# A minibinder on the helical face of a response regulator

The surface this binder covers belongs to a response regulator transcription factor from Myxococcia, possibly a single domain of it. Two helices and the adjoining loops form a nonpolar patch with a charged and polar border.

Target sequence: MIARVLVIDDDEYIRRALARSLTHAGFEVTTATGSTPAMELTHLFDLVVCDYNLGSDANGADVVRHFKAQYAGHIYCAVLSGEDDPMTRNECLAAGADDVFVKPASPRELKQRLLAAALELRSVAA

Starting binder: SINNKQFEELVARLIKLAKREKKGYDELSKKERRKAADKMGKEMGKIIREYFPDLPESERPVIRERASDGLLAKDDKDVDFLLVQFFMGLRNQ

In silico complex, binder last:
Amino acid sequence: MIARVLVIDDDEYIRRALARSLTHAGFEVTTATGSTPAMELTHLFDLVVCDYNLGSDANGADVVRHFKAQYAGHIYCAVLSGEDDPMTRNECLAAGADDVFVKPASPRELKQRLLAAALELRSVAA
Amino acid sequence: SINNKQFEELVARLIKLAKREKKGYDELSKKERRKAADKMGKEMGKIIREYFPDLPESERPVIRERASDGLLAKDDKDVDFLLVQFFMGLRNQ
């Protein structure tokens, strides 16, 4: 088990496909269908991967802001966006996102960033 | 727009095509790899048009490039994730 990752996406197909990809890579994956169910989880996470558009719930930047505050910044947060626009990217970065990926996000690049973050968190904790 | 069954069918067919085309791909010369990629792109285009008949000609090079990235992924779950992201985006347009 490399690290505990929370995957937040309201799209059933994207959520399941990403969870399977990360589980196969060795991550311990928990999923949530939106911001509210994600914020109600009591599990501890090292990493968050969150879609920007979550339907009727708060958006991915709001989720990042929540987890960054709750963990005092000691959590990696990536946002997946369907739009390649500077406004969305800047909103997510201002909320504290460590990375913003435009869909379709490269599975290799995403996993490389998650692994690097997990190793960095272990180094600090040790 | 396509329903969930059609979406699942499309992704499965493209994954099957990608698996078939990966076999022997690394043993090909640069020129042969380009020809194999062109042939696969045409086959993918035919399959995709069955589900998205109104897709503009201008989108075809973008689709080919992104599908090729999926074909170069070594893990079927990564291919699945890449394709699902792309076609869910098209379905929602």

The binder lays helix 4 across the patch, with F81 against the target's A17, L18, P107 and L110. Its helix 1 meets the target's Y13 on one flank, and the loop before helix 4 approaches the target's H24 on the other. All structures and binding effects here are predictions from modelled interfaces, not measurements. Each trial alters the running best binder and is compared with it.

## Around the start of helix 4

Trial 1 makes the replacement K77->A, where lysine rests against the target's R20, S21 and H24. It is predicted to be neutral, and K77 stays. Alanine keeps the same neighbours, suggesting that the long charged chain adds little net benefit.

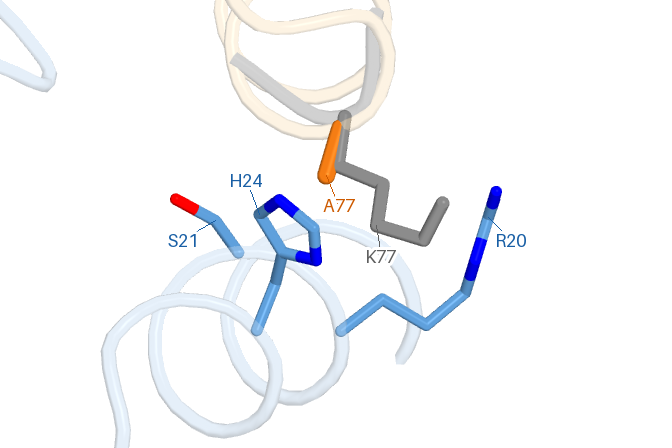
K77->A beside the target's R20, S21 and H24, with the old side chain gray, the new one orange and target residues blue. These views use one predicted model apiece and draw its polar contacts as dashes; the text goes by what most predictions agree on, which may be fewer bonds.

Trial 2, K74->D, changes a loop lysine lying close to the target's R108. The modelled interface improves, and this becomes the running best. Aspartate only grazes R108, so the gain probably comes from relieving repulsion between like charges.

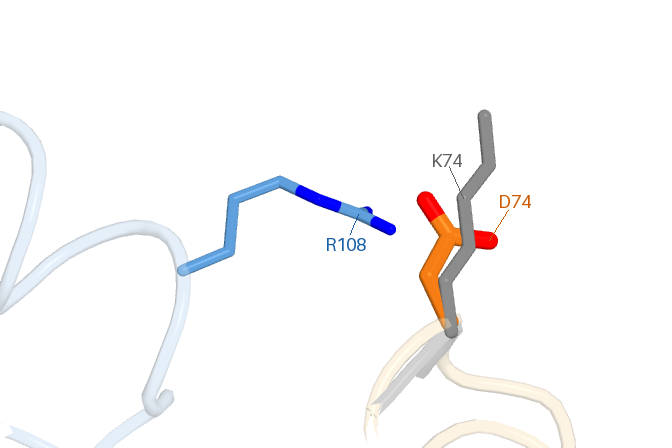
K74->D near the target's R108.

Trial 3 is R66->K in helix 3, where arginine has no steady contact with the target in the running best. The replacement is predicted to be tolerated, without gain, and R66 remains. Lysine reaches the target's P104, apparently to little effect.

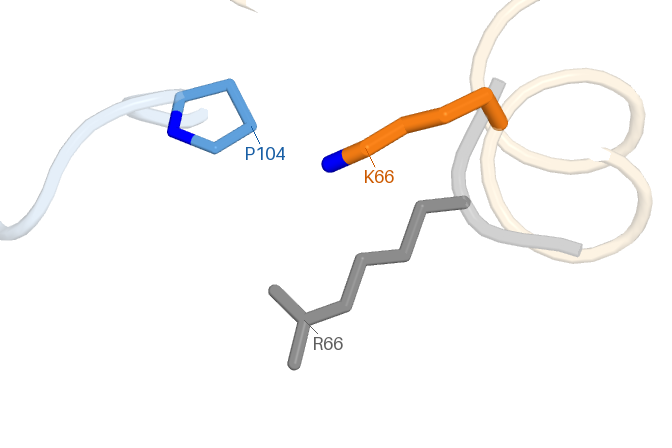
R66->K near the target's P104.

## The flanks at Y13 and H24

In trial 4, N4->S shortens a helix 1 residue that leans on the target's Y13. The variant comes out far behind in the prediction and is dropped. It has no reliable modelled placement; serine may be too short to support the tyrosine ring.

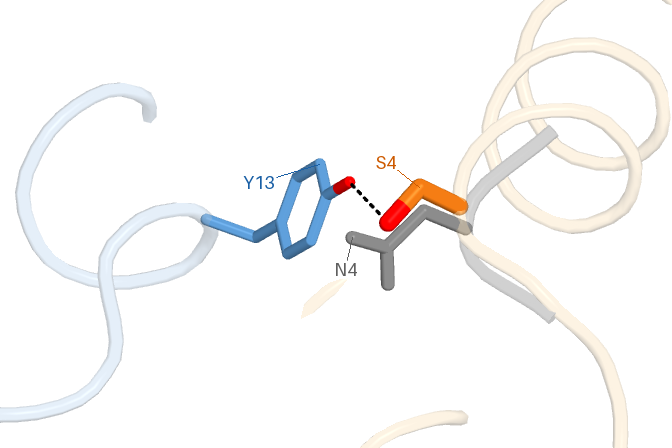
N4->S beside the target's Y13.

Trial 5, K77->N, returns to the lysine against the target's R20, S21 and H24. This is predicted to be beneficial and is carried forward. Asparagine stays against R20 and S21 but leaves H24. Since alanine also removed the charge without gain, a compact polar group probably matters beside R20.

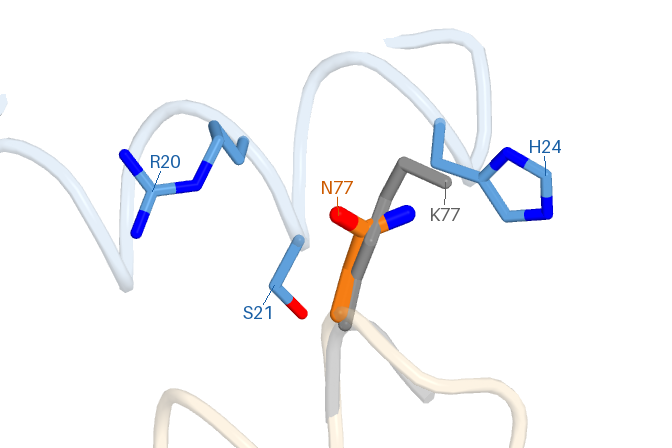
K77->N with the target's R20, S21 and H24.

Trial 6 introduces D75->F, where the loop aspartate touches and hydrogen-bonds to the target's H24. The modelled interface deteriorates sharply, and D75 is retained. The binder's position becomes uncertain. Phenylalanine cannot make that hydrogen bond and may suit this polar edge poorly.

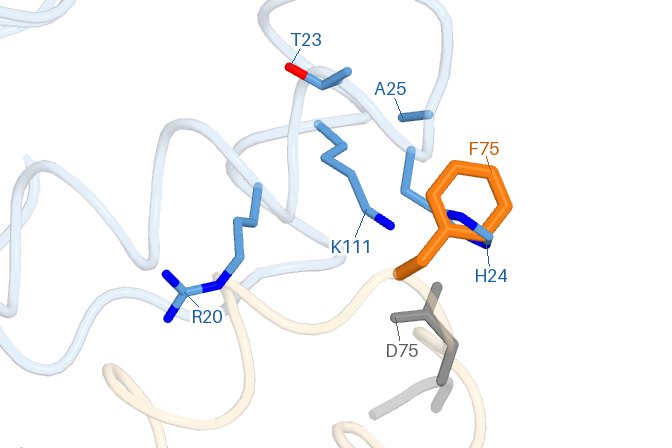
D75->F laid onto the earlier design's pose, with the target's R20, T23, H24, A25 and K111.

## Helix 4 and its supporting contacts

Trial 7, M88->G, removes a side chain lying against the target's D11, Y13 and I14. It comes out behind in the prediction and is not kept. Glycine makes no lasting contact, and the binder's V84 leaves the target's A17, although Q85 gains the target's K103. Lost surface coverage and glycine's weak helix preference are plausible causes.

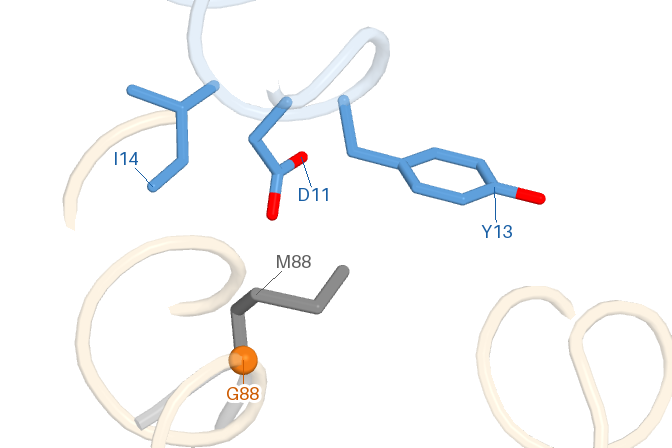
M88->G with the target's D11, Y13 and I14.

In trial 8, F7->Y adds a hydroxyl to a ring resting on the target's Y13. The replacement is predicted to be severely damaging, so F7 stays. Tyrosine still meets Y13, and the contacts do not explain the loss.

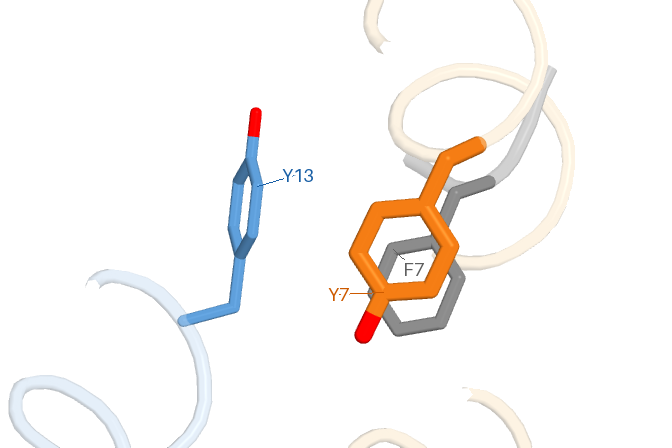
F7->Y beside the target's Y13.

Trial 9 makes L82->Q, where leucine sits against the target's P107. The modelled interface deteriorates, and leucine is retained. Glutamine only skims the target's P104, A105, S106 and P107, while the binder's F81 loses the target's L110. A nonpolar side chain seems a better partner for the proline ring and may help seat F81.

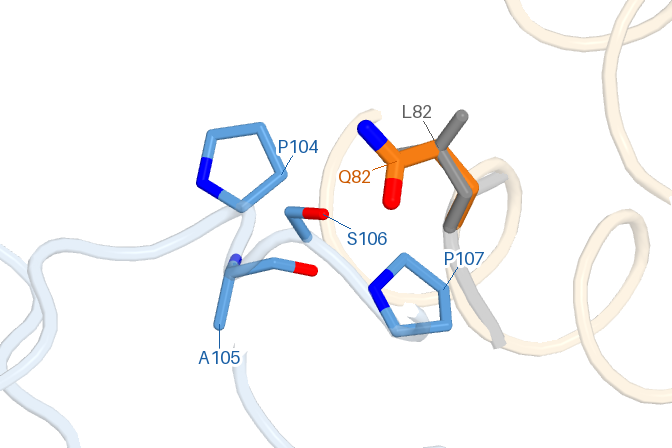
L82->Q along the target's P104, A105, S106 and P107.

Trial 10, D75->S, revisits the aspartate hydrogen-bonded to the target's H24. It falls far behind in the prediction and is discarded. Again no dependable binding arrangement emerges. With both serine and phenylalanine faring poorly, aspartate's size and polar shape may matter, whether for reaching H24 or organizing the loop.

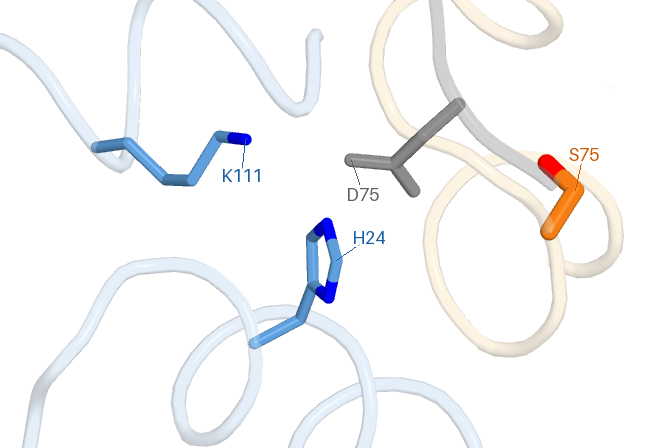
D75->S laid onto the earlier design's pose, with the target's H24 and K111.

## Beside the target's K103 loop

Trial 11 is Q85->R. The glutamine lies against the target's P104 and A105 and hydrogen-bonds to the A105 backbone. The replacement is predicted to be strongly deleterious and is set aside. The complex cannot be modelled with confidence; arginine may be too long for the site and unwelcome near the target's K103.

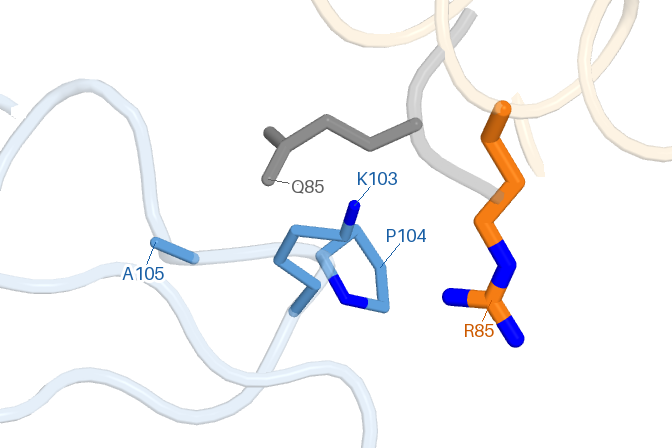
Q85->R with the target's K103, P104 and A105.

Trial 12, Q85->E, changes the same glutamine at the target's P104 and A105. This variant comes out far behind in the prediction, leaving Q85 in place. The binder shifts, and glutamate meets the target's P107 without the backbone bond. The binder's N4 and M88 lose the target's Y13, and F81 loses its L110. Glutamate has glutamine's shape but lacks its hydrogen-bond donor, which likely anchors the helix.

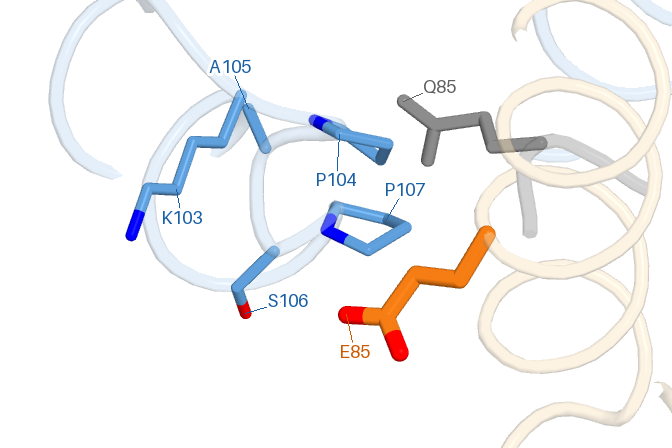
Q85->E with the target's K103, P104, A105, S106 and P107.

In trial 13, M88->Q changes the methionine against the target's D11, Y13 and I14. It is predicted to be advantageous and joins the running best. Glutamine keeps I14 and hydrogen-bonds to the target's D11 and K103. The binder's Q85 gains the target's I14 and K103, while D80 gains and V84 loses the target's A17. An amide both donates and accepts hydrogen bonds, which probably suits these oppositely charged neighbours.

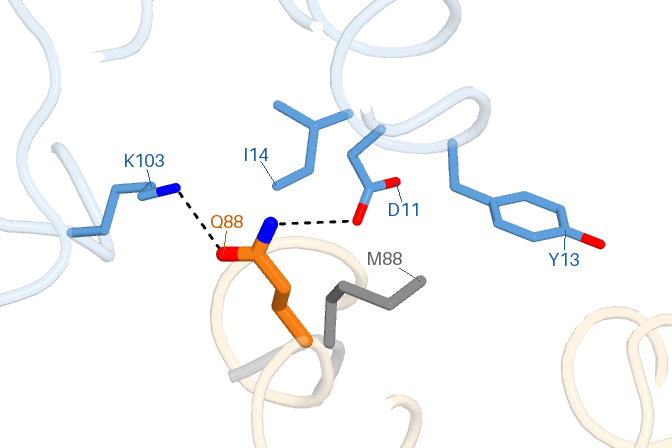
M88->Q with the target's D11, Y13, I14 and K103.

Trial 14 makes Q85->F, where glutamine now touches the target's I14, K103, P104 and A105 and retains its backbone bond. The modelled interface deteriorates greatly, and Q85 is kept. No trustworthy placement is found. Together with arginine and glutamate, this suggests that the site needs both glutamine's dimensions and its neutral amide.

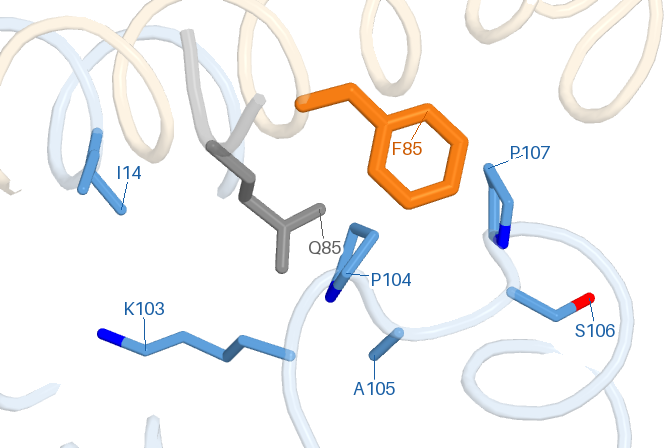
Q85->F with the target's I14, K103, P104, A105, S106 and P107.

## The rim of the interface

Trial 15 combines D74->Q + D75->N. Here D74 has no steady partner on the target, and D75 touches the target's H24. The pair comes out ahead in the prediction, and both are carried forward. Each new residue brushes the target's K111, and N75 also brushes H24. Such faint contacts explain little, and neither replacement can be credited alone. Asparagine does preserve aspartate's shape, unlike serine or phenylalanine.

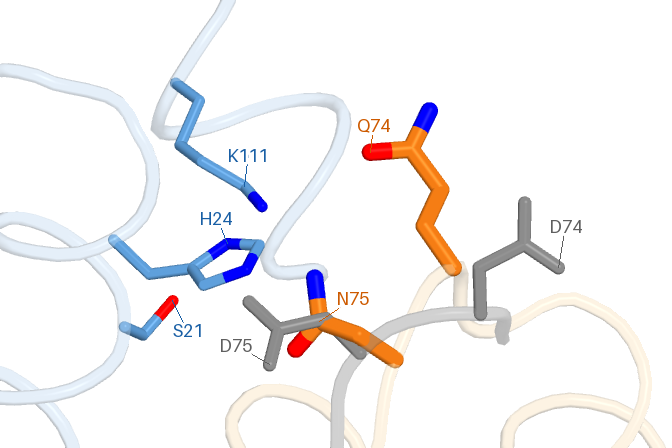
D74->Q + D75->N with the target's S21, H24 and K111.

Trial 16 pairs A36->V + N77->A. A36, in helix 2, makes no steady target contact, while N77 touches the target's R20 and S21 and now hydrogen-bonds to R20. The combination is predicted to be highly damaging, and neither is kept. V36 likewise lacks a steady contact, and A77 only skims the target's A17, R20, S21 and H24. The binder's R66 loses the target's P104 and Q85 loses I14 and K103, although V84 and Q88 gain the target's A17 and D11, respectively. The lost hydrogen bond may contribute, but valine could also disturb the binder's fold.

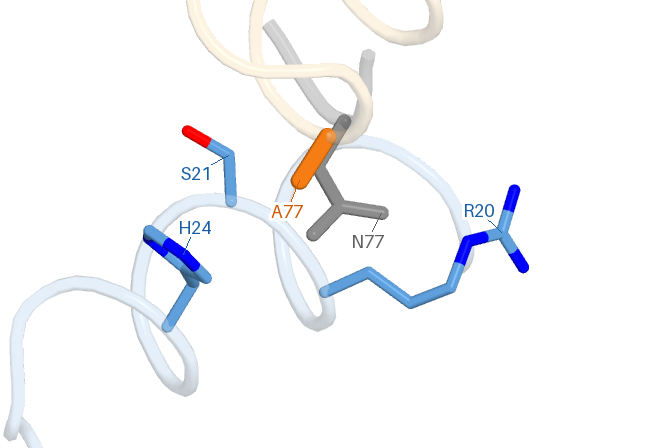
N77->A with the target's R20, S21 and H24.

Trial 17, N4->D, changes the asparagine against the target's Y13. The variant lands far behind in the prediction, and N4 stays. Aspartate makes only glancing contact with Y13, and its charge may be unfavorable near the target's E12. Since serine also fared badly, the neutral amide itself appears important.

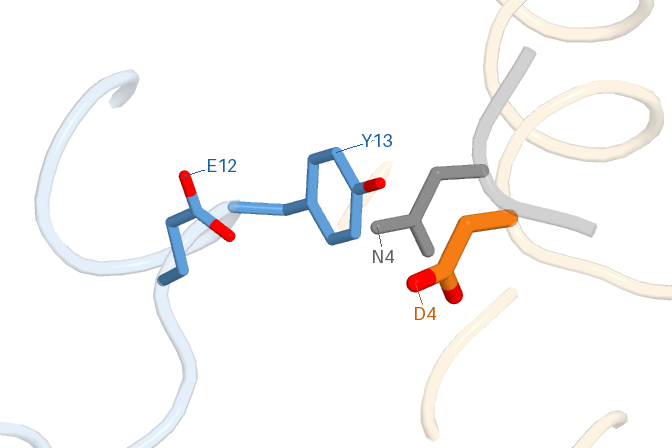
N4->D with the target's E12 and Y13.

## What the target's surface favors

The overall best is the design from trial 15, carrying K74->Q + D75->N + K77->N + M88->Q relative to the start. It comes out far ahead of the starting binder in the prediction, with a confidently modelled interface.

Final binder: SINNKQFEELVARLIKLAKREKKGYDELSKKERRKAADKMGKEMGKIIREYFPDLPESERPVIRERASDGLLAQNDNDVDFLLVQFFQGLRNQ

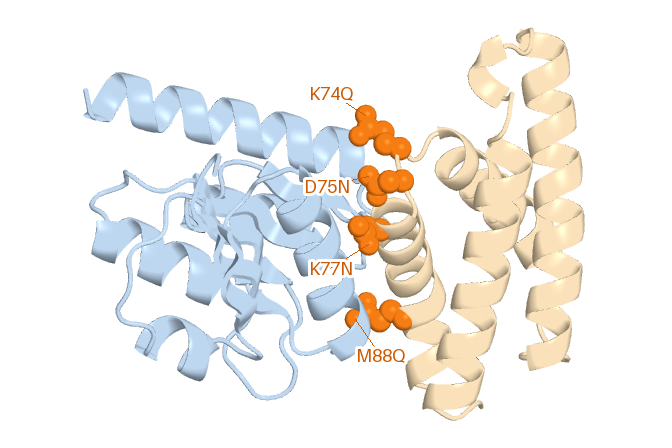
The final complex, with the target pale blue, the binder pale orange and side chains that differ from the start as orange spheres.

The predictions favor a nonpolar centre surrounded by well-placed amides. The binder's F81, L82 and V84 cover the central patch, and its N4, F7 and E8 surround the target's Y13. Glutamine is preferred at binder position 85, bonding to the target's A105 backbone, and at 88, bridging the target's D11 and K103. Asparagine suits position 77 beside the target's R20. The binder's D78 and R91 form salt bridges with the target's K111 and D11, respectively, although these, like E8, F81 and V84, were never varied.

In the binder's loop, the predictions favor avoiding lysine at 74, near the target's R108, and keeping an aspartate-shaped residue at 75. They disfavor glycine at 88, glutamine at 82 and every alternative tried at 4, 7 and 85, where even a close chemical relative brings a large predicted loss.